# Side-chain recognition between a minibinder and Vibrio TolA

The target was the cell envelope integrity protein TolA from Vibrio.

Target sequence, possibly a single domain of the protein: MLRWMLAISILCTWVVHANEPMAEQQKEQKQAIERTLSPMELTFEAQRWGAIYTQLISQNLPDQSEYKGEVCRVNIRLHPSGSVRRVANLPPPPNKKSTNQELLCNDVFLTVYRLKRFPMPKQANLKEKLQNINLTVTP

Starting minibinder sequence: SAEEAEEEGLKELAEEVAKEVGDEEEVLEFLRRMREYLKYILERIDRSPLKEFVKNAGLSYEQYAQLRDRIAEII

A model of the two together, with the target as the first chain:
Amino acid sequence: MLRWMLAISILCTWVVHANEPMAEQQKEQKQAIERTLSPMELTFEAQRWGAIYTQLISQNLPDQSEYKGEVCRVNIRLHPSGSVRRVANLPPPPNKKSTNQELLCNDVFLTVYRLKRFPMPKQANLKEKLQNINLTVTP
Amino acid sequence: SAEEAEEEGLKELAEEVAKEVGDEEEVLEFLRRMREYLKYILERIDRSPLKEFVKNAGLSYEQYAQLRDRIAEII
């Protein structure tokens, strides 16, 4: 009980004297908490989230045992919500083009649209980077 | 009305393709079949019967992919 009474008195005094500086400092701290990764952190986290996306796609592919050893490169464009906006298959290296690679890439293309939504992080600069991402998907 | 927007998108695409191959009506009918194929595949997890579709249509995989990309935007 006594600790409550002292806390209330201190808060009233501080609010009068520190109202503007503390409000701005709290606003900056909230923005800092929800926020901007350093360039190194951004690169690391983007690679980690890219692997999450690749795993989601791979887990939802139909049986791809015929395409073992093939890879599909795909560009995915997402809305900020994580909803799929656009998908494009990226061209393979010239010496790697094959019918099985094209069949795999068609299944990847359709699977991304079927998923409809990808998870998104809270950090704004990471979220922005993930809205246009290139992935390499294997069976 | 969403179906009307899809049909108008297919008609516009058919006009564009028919400039190269002629017979806009035949192209439009093919694009309608392709839309139904894509909608069917998007609702399932099964393997796409792509080899047979492309072979029967007389398309290369590149031609198929270009049309697929355009129709996916319309859908």

Every structure and outcome here reflects a computed view of the interface, and none was measured in a laboratory.

## 1. Arginine in place of Ala72

With arginine in place of Ala72, in helix 4 of the binder, predicted affinity for the target was reduced. The alanine had rested against the target's Phe109 and Tyr113, whereas the candidate could not be placed reliably on TolA. A long, charged side chain was probably hard to accommodate against these aromatic rings. The starting design remained the current lead.

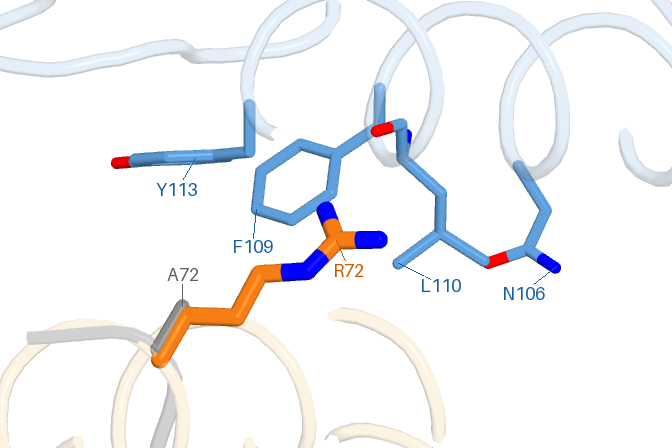
Arginine in place of binder Ala72, with the old side chain in gray, the new one in orange, and target Asn106, Phe109, Leu110 and Tyr113 in blue. Here and below, any dashes link polar atoms that lie close in one sampled model; the text follows the consensus of the predictions, so the two can differ.

## 2. Mutations at Ile41, Tyr61 and Arg68

Checked in silico, a candidate with valine in place of Ile41, histidine in place of Tyr61 and leucine in place of Arg68 looked like a downgrade. In the current lead, Ile41 of helix 2 touched target Leu110 and made a backbone hydrogen bond to target Arg114. On helix 4, Tyr61 lay against target Thr99, Glu102 and Leu103, while Arg68 hydrogen-bonded to target Asn89 and Asn106 and leaned on Phe109.

No convincing complex emerged. A leucine side chain cannot supply arginine's hydrogen bonds, but any of the three mutations could have contributed.

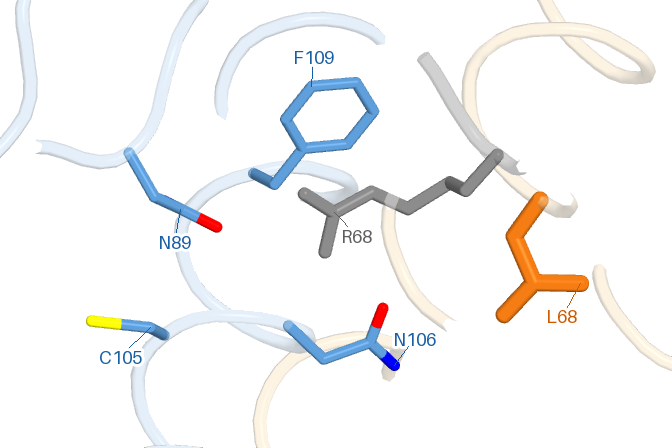
Leucine in place of binder Arg68, with target Asn89, Cys105, Asn106 and Phe109.

## 3. Lysine in place of Tyr61

The prediction for lysine in place of Tyr61 amounted to a setback. The tyrosine had covered target Thr99, Glu102 and Leu103, and with lysine the binder's position became uncertain. Although lysine could in principle pair with the glutamate, the result suggested that a broad ring suited this patch better than a flexible, charged chain.

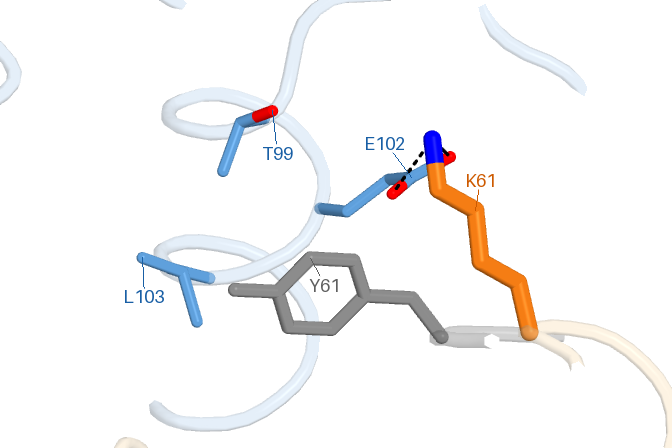
Lysine in place of binder Tyr61, beside target Thr99, Glu102 and Leu103.

## 4. Serine in place of Asp69

Computed affinity with serine in place of Asp69 stood below that of the current lead. This helix 4 aspartate had sat against target Phe109, and the candidate gave no dependable binding geometry. The smaller serine may have offered the ring less surface, although that contact alone did not clearly explain the loss.

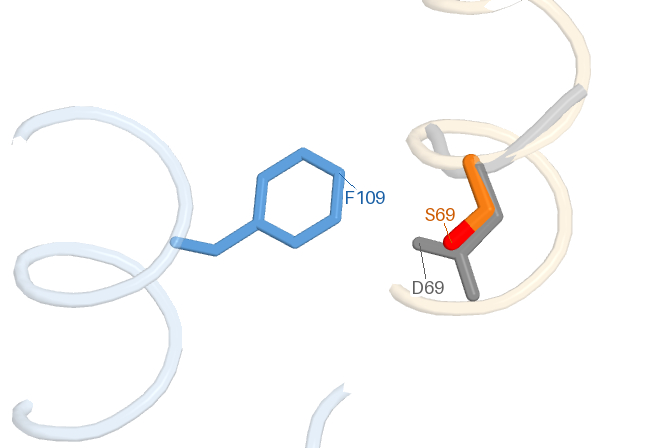
Serine in place of binder Asp69, next to target Phe109.

## 5. Glutamine in place of Arg44

Against the target, the candidate with glutamine in place of Arg44 was predicted to perform worse than the current lead. Arg44, in helix 2, had hydrogen-bonded to target Arg114 through its backbone. Glutamine has the same backbone groups, yet the candidate found no well-defined placement, so the contacts left this result unexplained.

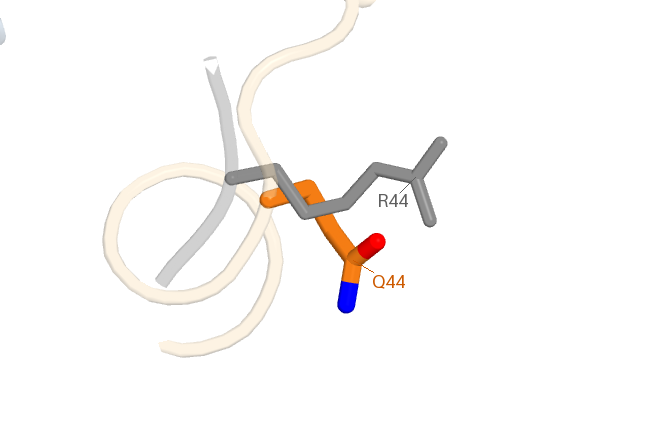
Glutamine in place of binder Arg44, with no target residue near enough to be drawn.

## 6. Mutations at Ser48, Leu50 and Tyr64

Histidine in place of Ser48, histidine in place of Leu50 and aspartate in place of Tyr64 made a weaker predicted binder than the current lead. The original residues had converged on target Asn106. Ser48 of helix 3 hydrogen-bonded to it, Tyr64 of helix 4 both bonded to it and pressed against it, and Leu50 touched it along with target Leu103.

The candidate's interface could not be modelled with confidence. Disturbing the surroundings of Asn106 was a plausible cause, though no single mutation could be blamed.

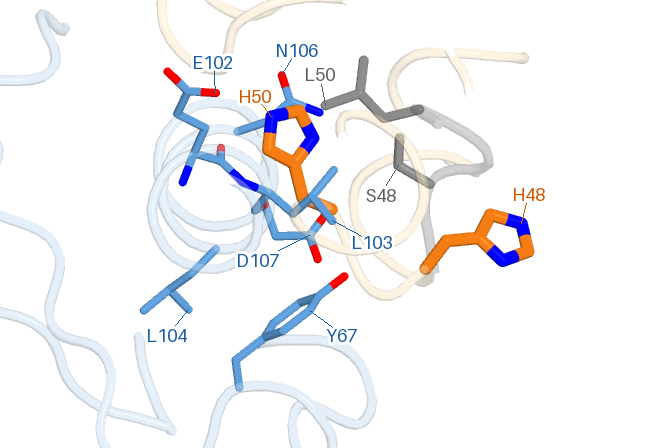
Histidines in place of binder Ser48 and Leu50, with target residues including Tyr67, Leu103, Asn106 and Asp107.

## 7. Mutations at Ile41, Arg44 and Glu62

With lysine in place of Ile41, alanine in place of Arg44 and arginine in place of Glu62, expected affinity was reduced. Ile41 had met target Leu110, the backbones at positions 41 and 44 had bonded to target Arg114, and Glu62 of helix 4 had formed a salt bridge with target Lys97. No reliable arrangement replaced these contacts. New positive charges near the target's Lys97 and Arg114 may have been repelled, but their separate effects were unknown.

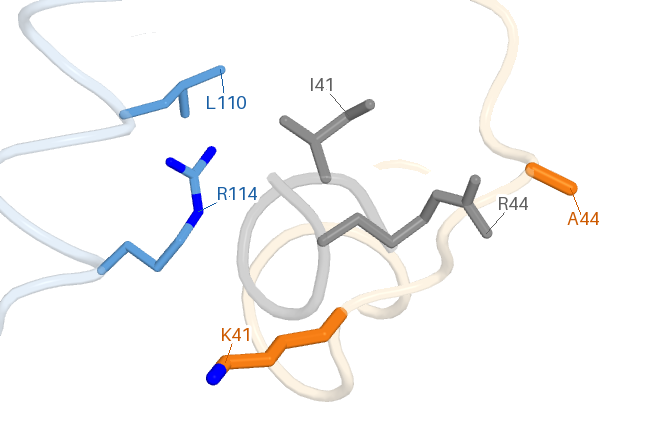
Lysine in place of binder Ile41 and alanine in place of Arg44, with target Leu110 and Arg114.

## 8. Leucine in place of Arg47

Evaluated computationally, leucine in place of Arg47 appeared to be a downgrade. From helix 3, the arginine had reached a target loop, forming a salt bridge with Glu66 and hydrogen bonds to Tyr67 and the backbone of Asp63. Leucine's side chain has neither charge nor hydrogen-bond donors, which probably explained why the candidate lacked a settled position.

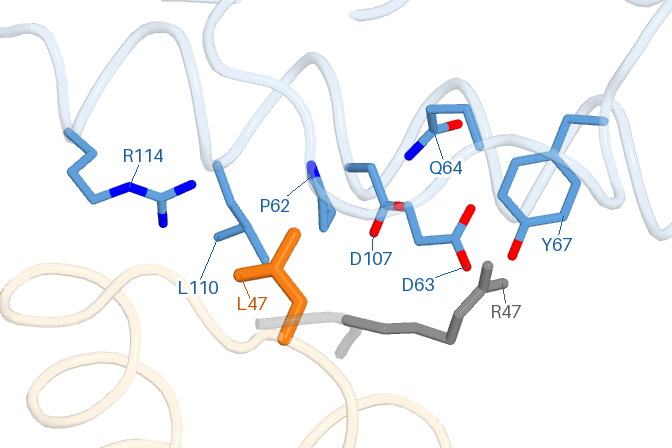
Leucine in place of binder Arg47, with target residues including Pro62, Asp63, Tyr67 and Asp107.

## 9. Mutations at Arg47, Glu62 and Arg68

The combination of alanine in place of Arg47, glycine in place of Glu62 and glutamate in place of Arg68 was a predicted setback. It removed the side chains that had engaged the target's Asp63 to Tyr67 loop, its Lys97, and its Asn89, Asn106 and Phe109. No credible complex was obtained. Lost polar pairings were a likely cause, and glycine may also have loosened helix 4, but the effects could not be separated.

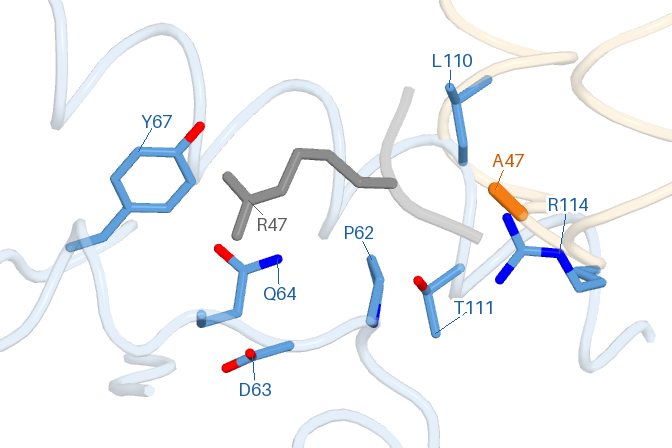
Alanine in place of binder Arg47, with target residues including Pro62, Asp63, Tyr67 and Arg114.

## 10. Valine in place of Ala72

Modelled affinity with valine in place of Ala72 stood above that of the current lead. Valine kept alanine's partners, target Phe109 and Tyr113, and its extra carbon atoms probably filled the space beside the rings more fully. Together with the arginine of candidate 1, this suggested a site suited to modest, nonpolar bulk. The candidate became the current lead, and Val72 was carried forward.

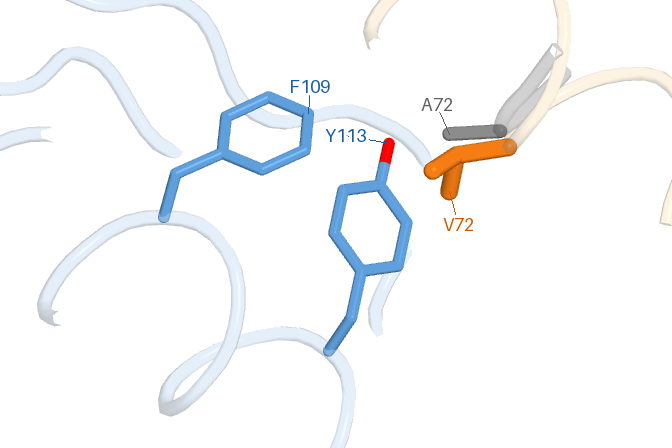
Valine in place of binder Ala72, beside target Phe109 and Tyr113.

## 11. Phenylalanine in place of Arg47

The candidate with phenylalanine in place of Arg47 was predicted to perform far worse than the current lead. In that lead, Arg47 lay along target Pro62 and Tyr67, bonded to the backbone of Asp63, and formed salt bridges with Glu66 and Asp107. With phenylalanine, the mode of binding was unresolved. A nonpolar ring could offer packing, but presumably left this acidic site without the charged partner it favored.

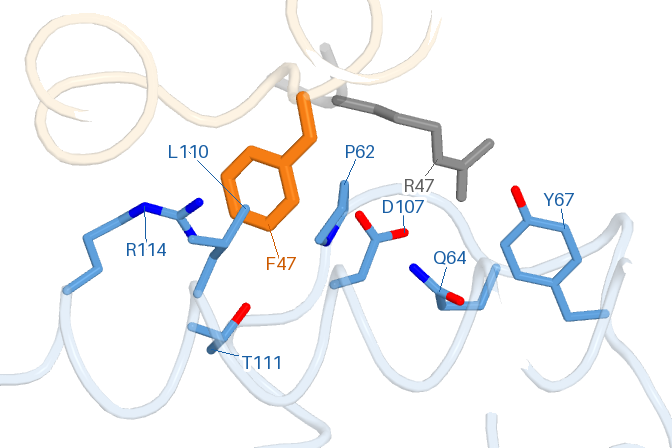
Phenylalanine in place of binder Arg47, with target residues including Pro62, Tyr67 and Asp107.

## 12. Mutations at Leu42, Asp46 and Arg68

In silico, valine in place of Leu42, threonine in place of Asp46 and tyrosine in place of Arg68 together looked like a severe downgrade. Leu42 of helix 2 had contacted target Leu110, while the loop residue Asp46 had only grazed target Pro62. Arg68 had held target Asn89, Asn106 and Phe109. The candidate could not be positioned with any certainty. The arginine's hydrogen bonds seemed the most substantial loss, although this candidate alone could not establish that.

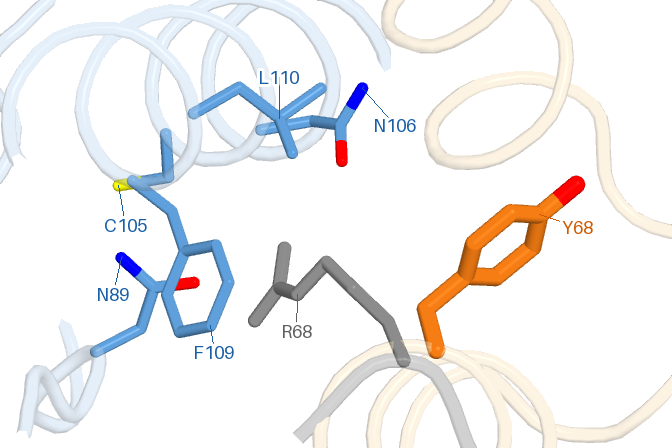
Tyrosine in place of binder Arg68, with target Asn89, Cys105, Asn106, Phe109 and Leu110.

## 13. Mutations at Ile41, Arg44 and Ile45

With tyrosine in place of Ile41, threonine in place of Arg44 and glycine in place of Ile45, predicted affinity was greatly improved. Tyr41 preserved the contact with target Leu110 and added a hydrogen bond to target Asp107, though the backbone bond from this position to target Arg114 disappeared. Thr44 retained its own backbone bond to Arg114. In the adjoining loop, Ile45 had only brushed target Asn60, Pro62 and Arg114, and Gly45 stayed in faint contact with Pro62 and Arg114.

The binder also shifted on the target. Its Leu38 and Arg68 gained contact with target Leu110, while its Leu50 drew back from target Leu103 and Asn106, and its Lys51 from Leu103. Tyrosine's ring and hydroxyl plausibly suited a spot where nonpolar and acidic residues adjoin, and glycine may have eased the shift, but the credit belonged to the set. All three mutations passed into the current lead.

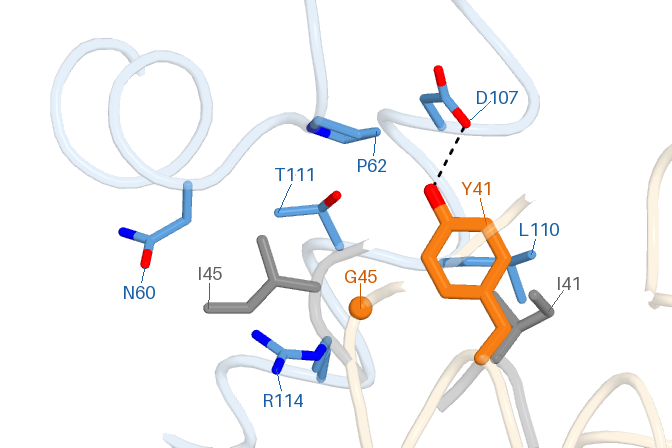
Tyrosine in place of binder Ile41 and glycine in place of Ile45, with target residues including Pro62, Asp107, Leu110 and Arg114.

## 14. Mutations at Glu43, Arg68 and Asp69

On modelling, aspartate in place of Glu43, proline in place of Arg68 and histidine in place of Asp69 appeared to be a major downgrade. Glu43 of helix 2 had scarcely reached target Arg114. Arg68, by contrast, had bonded to target Asn89 and Asn106 and lain across Phe109 and Leu110, with binder Asp69 also against Phe109.

No trustworthy complex resulted. Proline removes the arginine's polar group and tends to disrupt a helix, making it a reasonable suspect, though it was not tested alone.

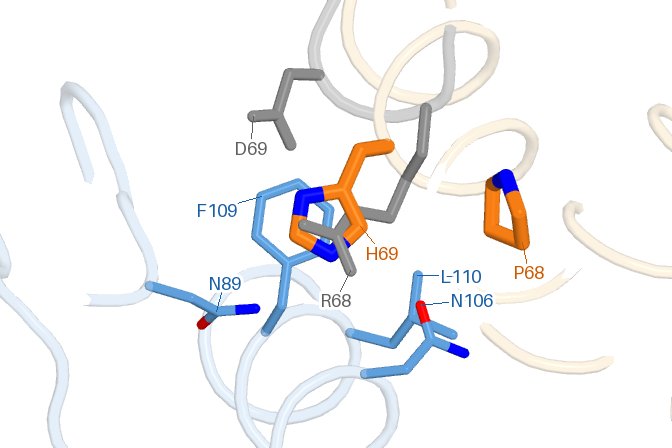
Proline in place of binder Arg68 and histidine in place of Asp69, with target Asn89, Asn106, Phe109 and Leu110.

## 15. Arginine in place of Lys51

The computed result for arginine in place of Lys51 was an improvement. This helix 3 lysine had made only glancing contact with target Glu66, whereas arginine formed a salt bridge with it and a hydrogen bond to target Tyr67. Since the charge was unchanged, the gain probably came from arginine's longer reach and the broad array of donors on its guanidinium group. Arg51 was kept in the current lead.

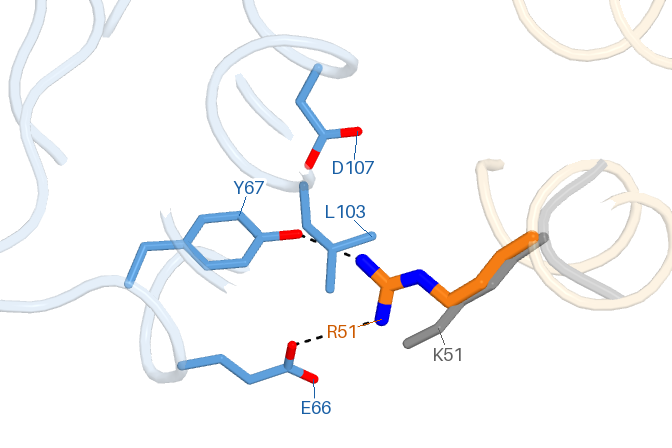
Arginine in place of binder Lys51, with target Glu66, Tyr67, Leu103 and Asp107.

## 16. Tyrosine in place of Arg47

Predicted affinity with tyrosine in place of Arg47 stood far below that of the current lead. The arginine had touched target Pro62, hydrogen-bonded to the Asp63 backbone and Tyr67, and paired with Glu66 and Asp107. Tyrosine instead rested on target Asn106 and hydrogen-bonded to it, and binder Tyr41 lost its packing against Asp107. The new contact apparently could not compensate for removing a positive charge from the acidic site, in keeping with the leucine and phenylalanine results.

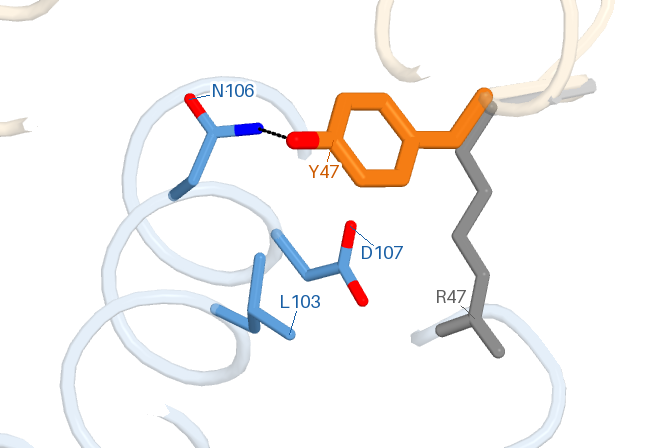
Tyrosine in place of binder Arg47, with target Leu103, Asn106 and Asp107.

## 17. Mutations at Thr44, Arg51 and Arg68

A candidate with tyrosine in place of Thr44 and phenylalanine in place of both Arg51 and Arg68 was expected to perform far worse than the current lead. Thr44 had bonded through its backbone to target Arg114, Arg51 had engaged target Glu66 and Tyr67, and Arg68 had linked target Asn89 and Asn106 while covering Phe109 and Leu110. The candidate had no clear placement. Phenylalanine cannot reproduce either arginine's polar contacts, which probably mattered, although each mutation's share was unknown.

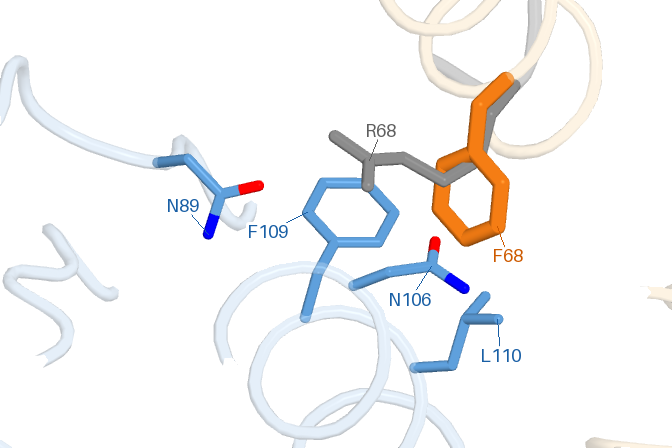
Phenylalanine in place of binder Arg68, with target Asn89, Asn106, Phe109 and Leu110.

## 18. Arginine in place of Leu50

Arginine in place of Leu50 gave a binder predicted to be about as effective as the current lead. This helix 3 leucine had only skimmed target Asn106 and Leu110, while arginine formed a salt bridge with target Glu66 and lay against Leu103. Elsewhere, binder Tyr37 gained a hydrogen bond to target Asn106, and binder Tyr41 and Val54 came against target Arg114 and Leu103, respectively.

However, the bonds from binder Thr44 to target Arg114 and from binder Arg51 to target Tyr67 were lost. Gains and losses seemed to cancel, and the mutation was not carried forward.

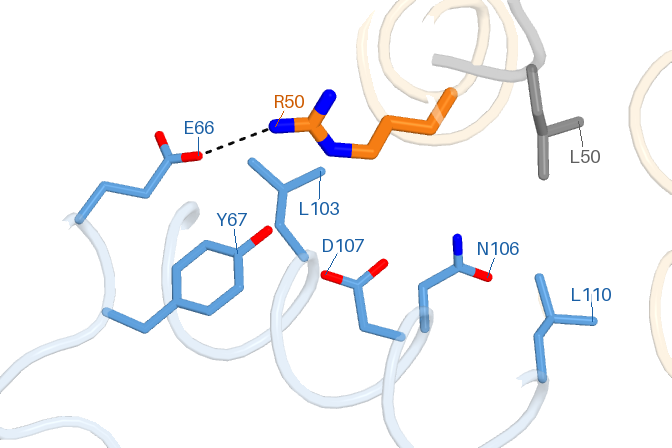
Arginine in place of binder Leu50, with target residues including Glu66, Tyr67, Leu103 and Asn106.

## 19. Tyrosine in place of Arg68

With tyrosine in place of Arg68 as the only mutation, computed affinity was sharply reduced. The arginine had hydrogen-bonded to target Asn89 and Asn106 while lying over Phe109 and Leu110, and the candidate yielded no dependable complex. A rigid ring with a single hydroxyl probably could not serve both the polar and the nonpolar partners. This isolated a change made in candidate 12 and agreed with the decline of every other candidate that replaced Arg68. The current lead was retained.

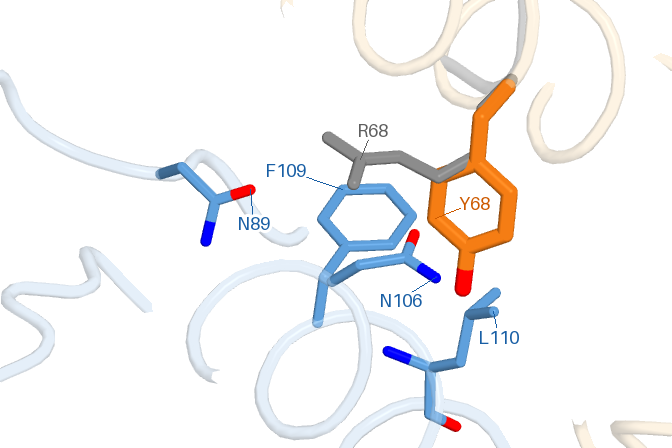
Tyrosine in place of binder Arg68, beside target Asn89, Asn106, Phe109 and Leu110.

## The resulting design and the preferences of TolA

The best design overall was candidate 15, which had a confidently modelled interface and was predicted to bind far better than the starting design. It carried Tyr41, Thr44, Gly45, Arg51 and Val72.

Final minibinder sequence: SAEEAEEEGLKELAEEVAKEVGDEEEVLEFLRRMREYLKYYLETGDRSPLREFVKNAGLSYEQYAQLRDRIVEII

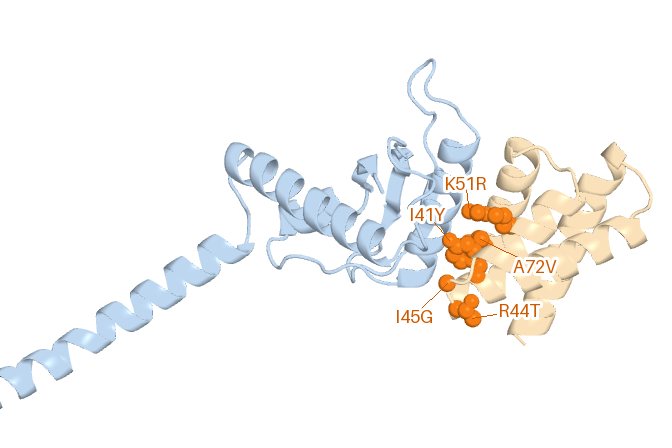
The whole final complex, with the target in pale blue, the binder in pale orange, and the side chains that differ from the start as orange spheres.

The predictions most clearly favored arginine at binder positions 47 and 68. Arg47 served the acidic site around target Glu66 and Asp107, supported at Glu66 and Tyr67 by position 51, where arginine did better than lysine. Arg68 joined hydrogen bonding at target Asn89 and Asn106 to packing on the neighboring nonpolar surface.

On that surface, the models favored a compact hydrophobic residue, valine, at binder position 72 against target Phe109 and Tyr113, with binder Leu38, Tyr41 and Leu42 gathered around target Leu110. Tyr41, Thr44 and Gly45 were supported only as a group. Tyrosine was preferred to lysine at position 61, and aspartate to serine at position 69. The best model also paired binder Tyr64 with target Asn106, binder Glu62 with target Lys97, and binder Glu73 with target Arg86, although none of these binder residues was tested alone.

The predictions weighed against aliphatic or aromatic replacements for Arg47 and Arg68, and against long, positively charged side chains at positions 61 and 72. A further arginine at position 50 brought no net benefit. Overall, they favored a binder that placed arginine where the target offered acidic groups and hydrogen-bond acceptors, and well-fitted nonpolar groups along the exposed face of the target's helix.